# Fitting an antibody to a DUF3307 protein

The surface covered by this antibody Fv is a patchwork of helices and loops on a DUF3307 domain-containing protein from Actinomycetes, mixing charged side chains with nonpolar ones.

Target sequence: MVFEGFLAHLAGDFLIQSEWMASKKTQRWWPAIVHGLTYTLPFLFITQSPWALAVISGTHIVIDRYRLARYVVWLKNWIAPRGWNPPWAKCTATGYPPEKEPGFAIGLLIVADNTMHLVINSVALTCLV

Starting antibody: VH: EVQLVQSGAEVKKPGASVKVSCKASGYYYYDNLYHWVRQAPGQGLEWMGRIDFDFDTTNYAQKFQGRVTMTRDTSISTAYMELSRLRSDDTAVYYCARYYYFYWGQGTLVTVSS VL: QSVLTQPPSVSEAPRQRVTISCSGSSSYIEKYDIHWYQQLPGKAPKLLIYYNNKRPAGVSDRFSGSKSGTSASLAISGLQSEDEADYYCAALDYDRETAVFGGGTKLTVL

Modelled complex:
């Protein structure tokens, strides 16, 4: 079930997601909703639980619309030693500070975003089915 | 990489208004702040203000407060800067910039002449 | 009236090294990250150096930045005619979401 959820996530984000969804989902609700609903279609092969599917789609919509992964990225540095925990004002783009190379920071943010979705989906598939 | 494409050059008379557009394309995970910076002929760069594209909040330089309005249209990924009550000393190239000023538009020449 | 002071012009022969300074109060220079921009004639500014000494992808390693005490510096080695441009330092105020630009330095390659 968890491995099938991983494949469904990859299909939803990397095979089904159009360029329109990817480029607009952080700015407008409609592309975010369309992406979240189409993202969830592969999960129908794993479960028909309305609760699991609602959590998978709903969290994906909200996380993508508001780019919530950047807050998690920033917050994980909260426990870092002084000088390594920059203020949010420096980190609003990716959660990483601006001294980190932009392409690398964006790449790490994408990994963090995917990790958040995978964790949420795994909990939904194991606890709400 | 972000590409920022601005509207074309404009010629205005004193007292008029100008509205410059800045359309973003490319990566969608960059920051949500659009900065506007101008450069009078033969002079340096002058920060005018910024708009937060997600929350539609603005912060204007004191010099332009009351004359500048920054807006956005999320459906076409476009920011706008409108400067009113134009004077001859507002003749400049107007730039938009994003991601901590990493990425700049090509600039829009606004000429104010009587 | 600029918080950041740059020399109005510098010149140097091809293949040589030139340094452009950016000065301000010690508390200001120490507090803020300094970025450097190249502006070719008729073109938009292009980022050369961010966070005092880092180069973005695609910027030649001939460009380097440093910050010390009351000043920041941009160094350009192996000067080429294509380097003839205006160069600006900037201090970014992340809390206010603003930037302060230096007055600019015109580089002439002799």
């Amino acid at each position: 079930m968890v491995f099938e959820g991983f494949l469904a996530h990859l299909a939803g984000d990397f095979l089904i997601q159009s360029e329109w969804m990817a480029s607009k989902k952080t700015q407008r609700w409609w592309p975010a909703i369309v992406h979240g609903l189409t993202y969830t279609l592969p999960f129908l092969f794993i479960t028909q639980s309305p609760w699991a599917l609602a959590v998978i789609s709903g969290t994906h919509i909200v996380i993508d619309r508001y780019r919530l992964a950047r807050y998690v990225v920033w917050l994980k540095n909260w426990i870092a030693p002084r000088g390594w925990n920059p203020p949010w004002a420096k980190c609003t783009a990716t959660g990483y500070p601006p001294e980190k190379e932009p392409g690398f920071a964006i790449g790490l943010l994408i990994v963090a975003d995917n990790t958040m979705h995978l964790v949420i989906n795994s909990v939904a598939l194991t606890c709400l089915v | 990489e972000v590409q920022l494409v601005q509207s074309g050059a404009e010629v205005k008379k004193p007292g008029a208004s100008v509205k410059v557009s800045c359309k973003a394309s490319g990566y969608y995970y960059y920051d949500n702040l659009y900065h506007w910076v101008r450069q009078a002929p033969g002079q340096g760069l002058e920060w005018m203000g910024r708009i937060d594209f997600d929350f539609d909040t603005t912060n204007y330089a004191q010099k332009f407060q009351g004359r500048v309005t920054m807006t956005r249209d999320t459906s076409i990924s476009t920011a706008y800067m409108e400067l009113s009550r134009l004077r001859s000393d507002d003749t400049a190239v107007y730039y938009c910039a994003r991601y901590y000023y990493f990425y700049w538009g090509q600039g829009t020449l606004v000429t104010v002449s009587s | 009236q600029s918080v950041l002071t740059q020399p109005p012009s510098v010149s140097e022969a091809p293949r040589q090294r030139v340094t452009i300074s950016c000065s301000g109060s010690s508390s200001y220079i120490e507090k803020y990250d300094i970025h450097w921009y190249q502006q070719l004639p008729g073109k938009a500014p292009k980022l050369l150096i961010y966070y005092n000494n880092k180069r973005p992808a695609g910027v030649s390693d001939r460009f380097s930045g440093s910050k010390s005490g009351t000043s920041a510096s941009l160094a350009i080695s192996g000067l080429q005619s294509e380097d003839e441009a205006d160069y600006y330092c900037a201090a970014l105020d992340y809390d206010r979401e603003t930037a302060v630009f230096g007055g600019g330095t015109k580089l002439t390659v002799l």

All structures and binding outcomes here come from computation, with nothing measured. Antibody residues are marked heavy or light and numbered sequentially along each chain; unmarked residues are the target's. Each mutant is compared with the parent sequence, the best design up to that point.

## The light-chain CDR3

Where does light Y94W stand relative to the parent sequence in predicted binding? Behind it. The CDR3 tyrosine rests against A89, K90 and P98, whereas the tryptophan mutant has no reliable pose. The larger ring may fit poorly here.

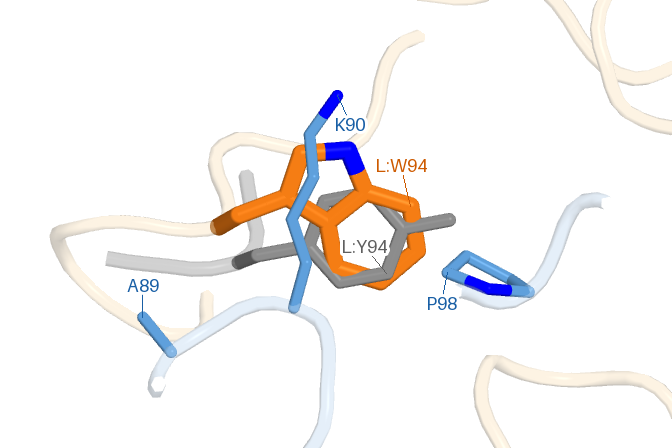
Light Y94W near A89, K90 and P98, with the old side chain gray, the new one orange and target residues blue. Throughout, dashed lines are the polar contacts of just the one model drawn; some don't hold up in repeat predictions, and the text doesn't count them.

## The heavy-chain CDR1 and CDR2

Is modelled binding tighter or looser after heavy Y30G? Tighter. This CDR1 position gives up its packing against I106 but keeps its backbone hydrogen bond to R67. Heavy Y29 now reaches T26, and heavy Y100 and light Y50 gain hydrogen bonds, although contacts with S23 and P98 are lost. Removing the ring may let the antibody settle more comfortably. The replacement stays.

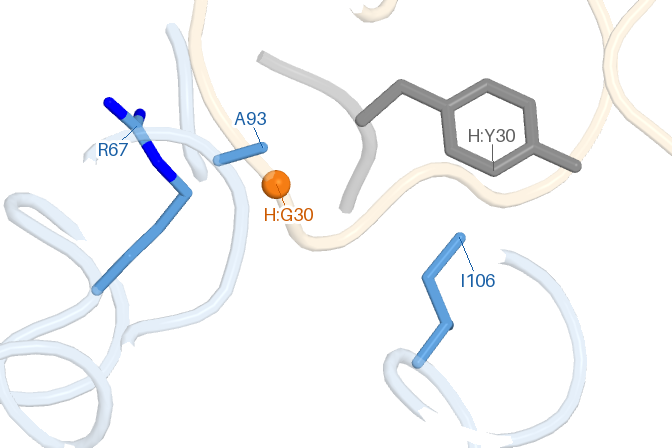
Heavy Y30G with R67, A93 and I106.

Would heavy D54S be preferred over the parent sequence? Yes, it is predicted to bind far better. The CDR2 aspartate forms a salt bridge with R67; serine instead hydrogen-bonds to the T26 backbone and, through its own backbone, to R65. Heavy N32 gains hydrogen bonds to T26 and Q27, and heavy F53 meets Q27. A small, neutral side chain apparently permits a network worth more than the charge pair. Serine is carried forward.

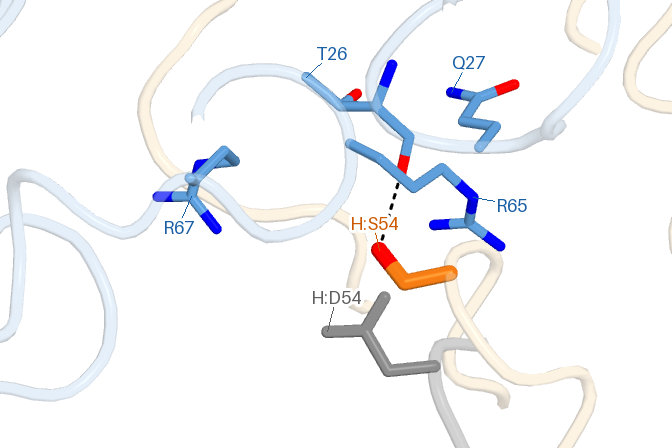
Heavy D54S with T26, Q27, R65 and R67.

Are heavy G30Y, N32Y and S54D together a gain or a loss? A large predicted loss, with no dependable pose. This mutant undoes both accepted replacements and removes the CDR1 asparagine that bonds to T26 and Q27. The starting antibody does find a pose with heavy Y30 and D54, which suggests that tyrosine at heavy 32 adds trouble of its own.

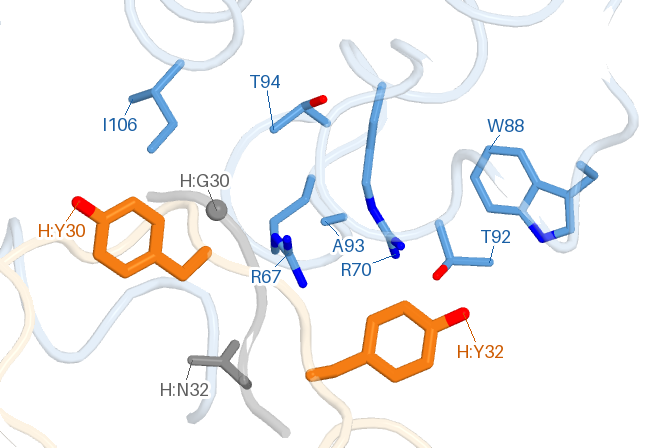
Heavy N32Y and G30Y near R67, A93, T94 and I106.

Is heavy Y27I positive, negative or null for computed affinity? Null, most likely. The CDR1 tyrosine lies against A22, and isoleucine lies against E19 instead, seemingly an even trade. The parent sequence is unchanged.

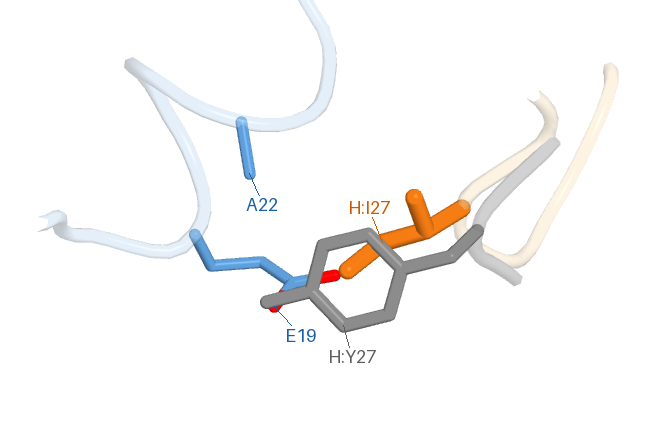
Heavy Y27I with E19 and A22.

Does combining heavy Y27I and F55L with light D95E improve predicted binding? Yes. Isoleucine again trades A22 for E19, while the CDR2 leucine only grazes Y66, where phenylalanine packed. In the light CDR3, the longer glutamate turns a glancing contact with A89 into a steady one. Heavy S54 adds a hydrogen bond to R65, and heavy N32 loses its bond to T26. Since heavy Y27I alone is neutral, the gain probably needs at least one of the others, but neither is tested alone. All three are kept.

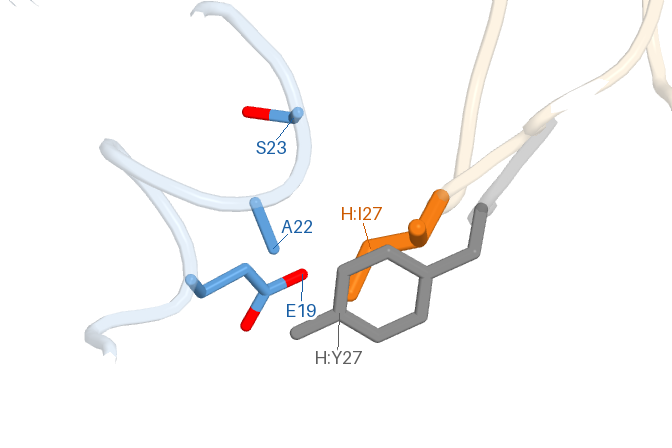
Heavy Y27I with E19, A22 and S23.

## The CDR3 loops and their surroundings

Where does a mutant with heavy Y28L, heavy Y99F and light Y50D stand? Far behind the parent sequence in the prediction, and without a trustworthy pose. In the parent, heavy Y28 in CDR1 touches I106, and heavy Y99 in CDR3 lies across A93, T94, P102 and I106. The framework residue light Y50 packs against E99 and hydrogen-bonds to its backbone. Aspartate could repel that glutamate, but blame cannot be assigned among the three replacements.

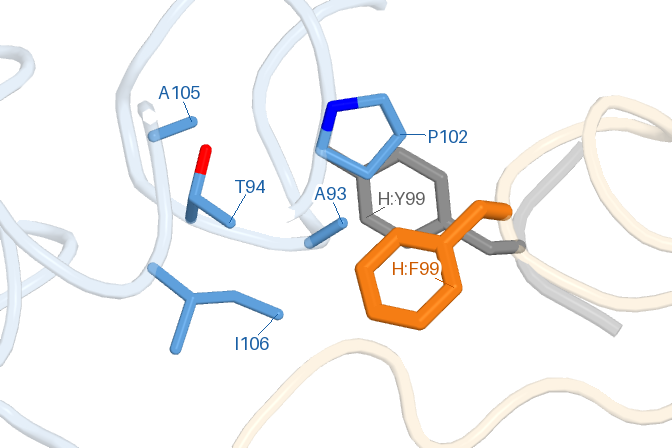
Heavy Y99F with A93, T94, P102, A105 and I106.

Is computed binding tighter or looser after light E97Q? Neither, really. The CDR3 glutamate has no lasting target contact, and glutamine merely brushes T92, so the charge seems to matter little. Glutamate stays.

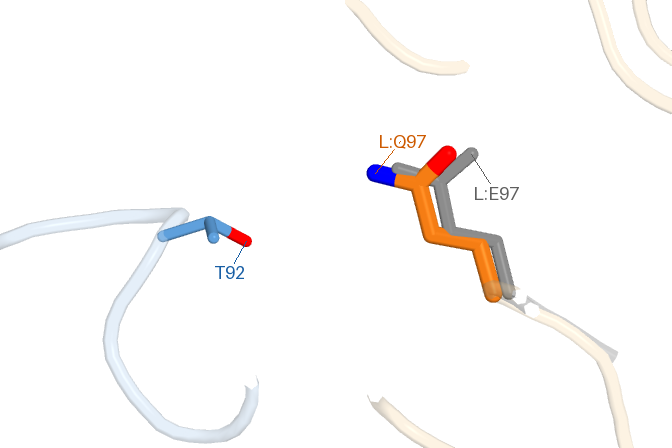
Light E97Q with T92.

Would heavy Y99F alone be preferred? No, the parent sequence is predicted to bind better. Phenylalanine covers the same four residues as tyrosine, yet neighboring heavy Y100 loses its hydrogen bond to the A93 backbone. The hydroxyl may help position the loop, though the contacts do not show how.

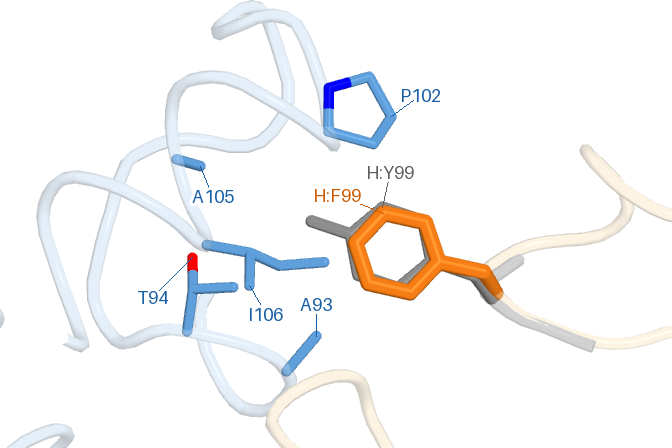
Heavy Y99F beside A93, T94, P102, A105 and I106.

Is heavy S54W with light Y50V and Y51I a gain or a loss? By prediction, a large loss, and no convincing pose emerges. Tryptophan puts bulk where serine bonds to T26 and R65. The light replacements remove the ring on E99 and the CDR2 ring on P98 and E99. Crowding or lost packing could each be responsible.

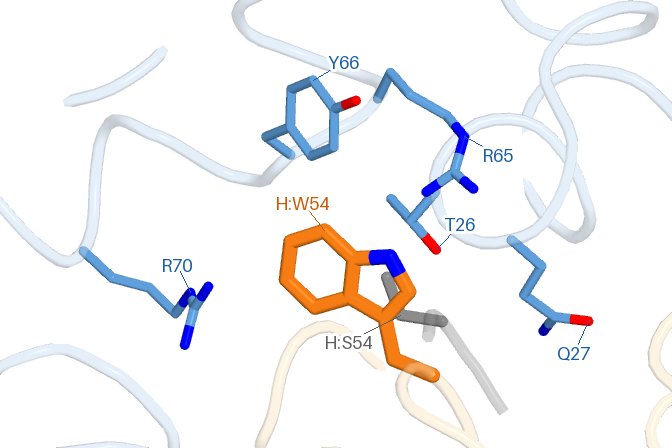
Heavy S54W with T26, Q27, R65, Y66 and R70.

How does heavy F102T rate for predicted affinity? Strongly negative. The CDR3 phenylalanine sits against the target's P102, which threonine hardly reaches. Light Y50 picks up contacts with K100, E101 and P102, evidently without compensating. Aromatic rings stack well on proline, and a short polar side chain probably cannot supply that surface.

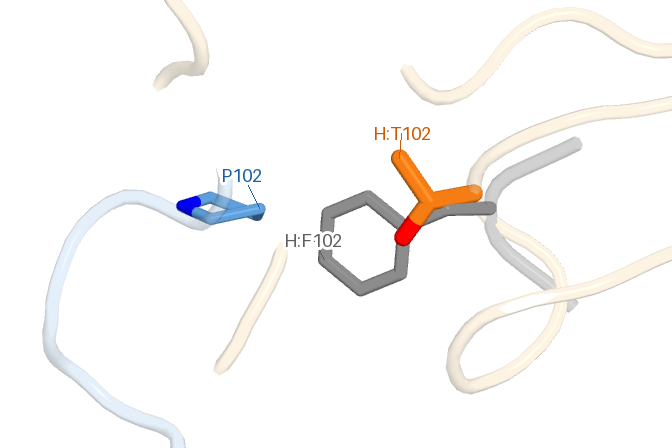
Heavy F102T with the target's P102.

Does heavy Y99F with light Y50N and Y94I improve modelled binding? No, it makes it much worse, and the pose is uncertain. The light replacements remove the rings lying on E99 and on A89 and K90. Heavy Y99F is unfavorable alone, but less so, suggesting that one or both deepen the loss.

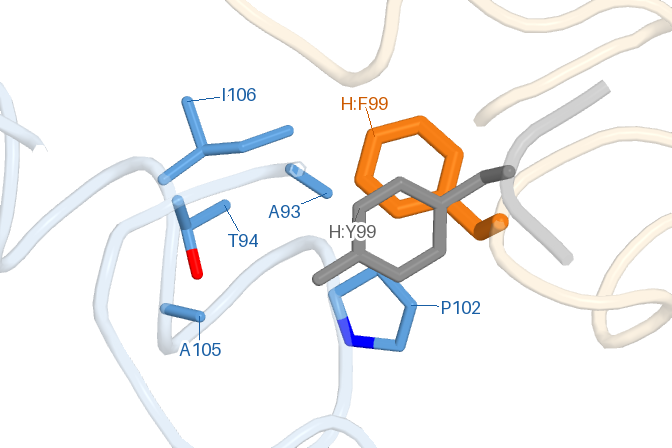
Heavy Y99F amid A93, T94, P102, A105 and I106.

Where does light Y94F fall relative to the parent sequence? Far behind in predicted binding. Phenylalanine keeps the K90 contact but loses A89, and heavy Y100 again loses its bond to the A93 backbone. With tryptophan also unfavorable, this site seems to need both tyrosine's shape and its hydroxyl.

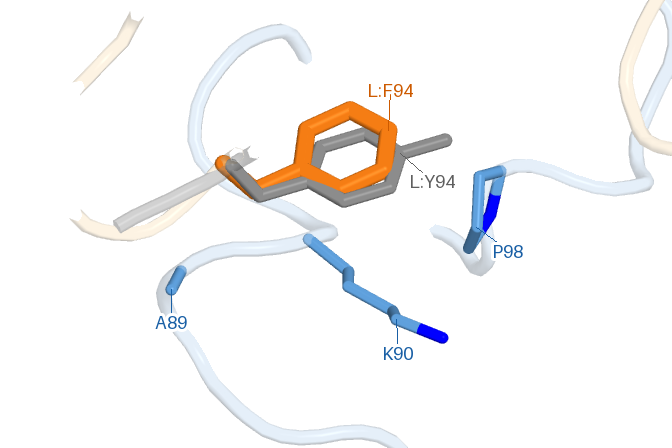
Light Y94F with A89, K90 and P98.

Is binding expected to be tighter or looser after heavy G30S? About the same. Glycine now only skims R67 and I106, while serine makes a backbone hydrogen bond to R67. Heavy Y28 leaves I106 for E19 and S23. Either small residue appears to fit, and glycine remains.

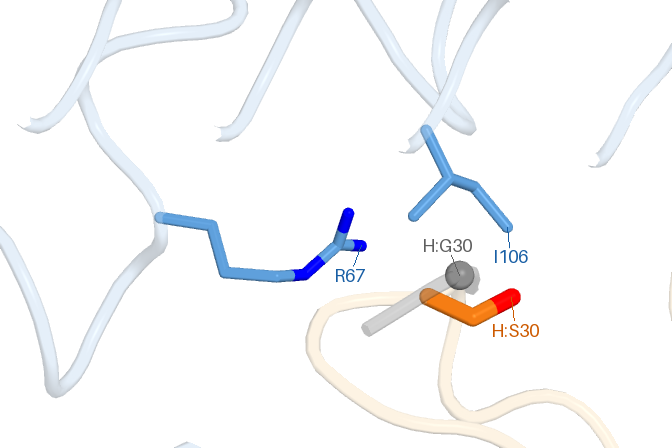
Heavy G30S with R67 and I106.

Would heavy Y99I be preferred for engaging the target? No, the parent sequence binds far better in the model. Isoleucine holds none of tyrosine's four contacts. Heavy Y100 also loses its packing and hydrogen bond at A93, and light Y94 loses A89. Since phenylalanine preserves the packing, a flat ring probably supplies the necessary reach.

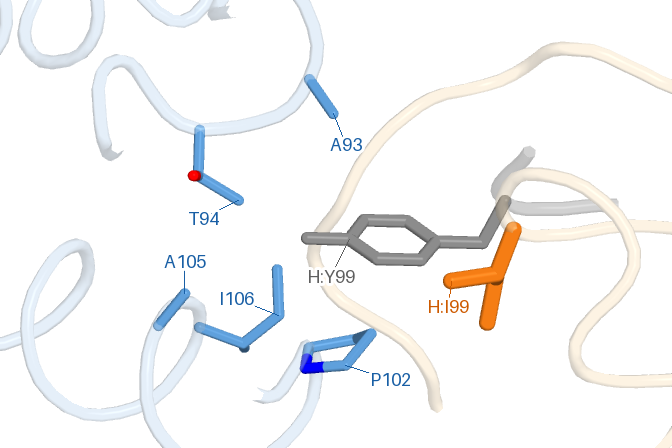
Heavy Y99I with A93, T94, P102, A105 and I106.

## The whole interface

The best design carries heavy Y27I, Y30G, D54S and F55L with light D95E. It is predicted to bind far better than the starting antibody, with moderate confidence in the modelled interface.

Final antibody: VH: EVQLVQSGAEVKKPGASVKVSCKASGIYYGDNLYHWVRQAPGQGLEWMGRIDFSLDTTNYAQKFQGRVTMTRDTSISTAYMELSRLRSDDTAVYYCARYYYFYWGQGTLVTVSS VL: QSVLTQPPSVSEAPRQRVTISCSGSSSYIEKYDIHWYQQLPGKAPKLLIYYNNKRPAGVSDRFSGSKSGTSASLAISGLQSEDEADYYCAALDYERETAVFGGGTKLTVL

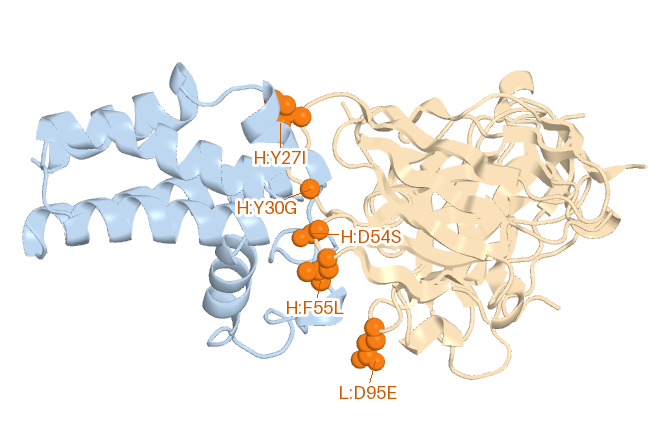
The final complex, with the target pale blue, the antibody pale orange and side chains that differ from the start as orange spheres.

The predictions favor aromatic side chains over the target stretch from A89 to I106: tyrosine at heavy 99, phenylalanine at heavy 102 and tyrosine at light 94. Heavy Y100 bonds to the A93 backbone, a link missing in several weaker mutants. Light Y50 and Y51 cover P98 and E99, although they are only replaced in combinations. Light D33 pairs with K90 and heavy Y29 covers L109 and I110, both untested.

Near T26, Q27, R65 and R67, the predictions favor small or neutral polar residues: glycine or serine at heavy 30, serine at heavy 54 and probably asparagine at heavy 32. Heavy 27 and light 97 tolerate the replacements tried. The changes to avoid are bulk at heavy 30, aspartate at heavy 54 despite its salt bridge, loss of the ring at heavy 99 or 102, and loss of the hydroxyl at heavy 99 or light 94.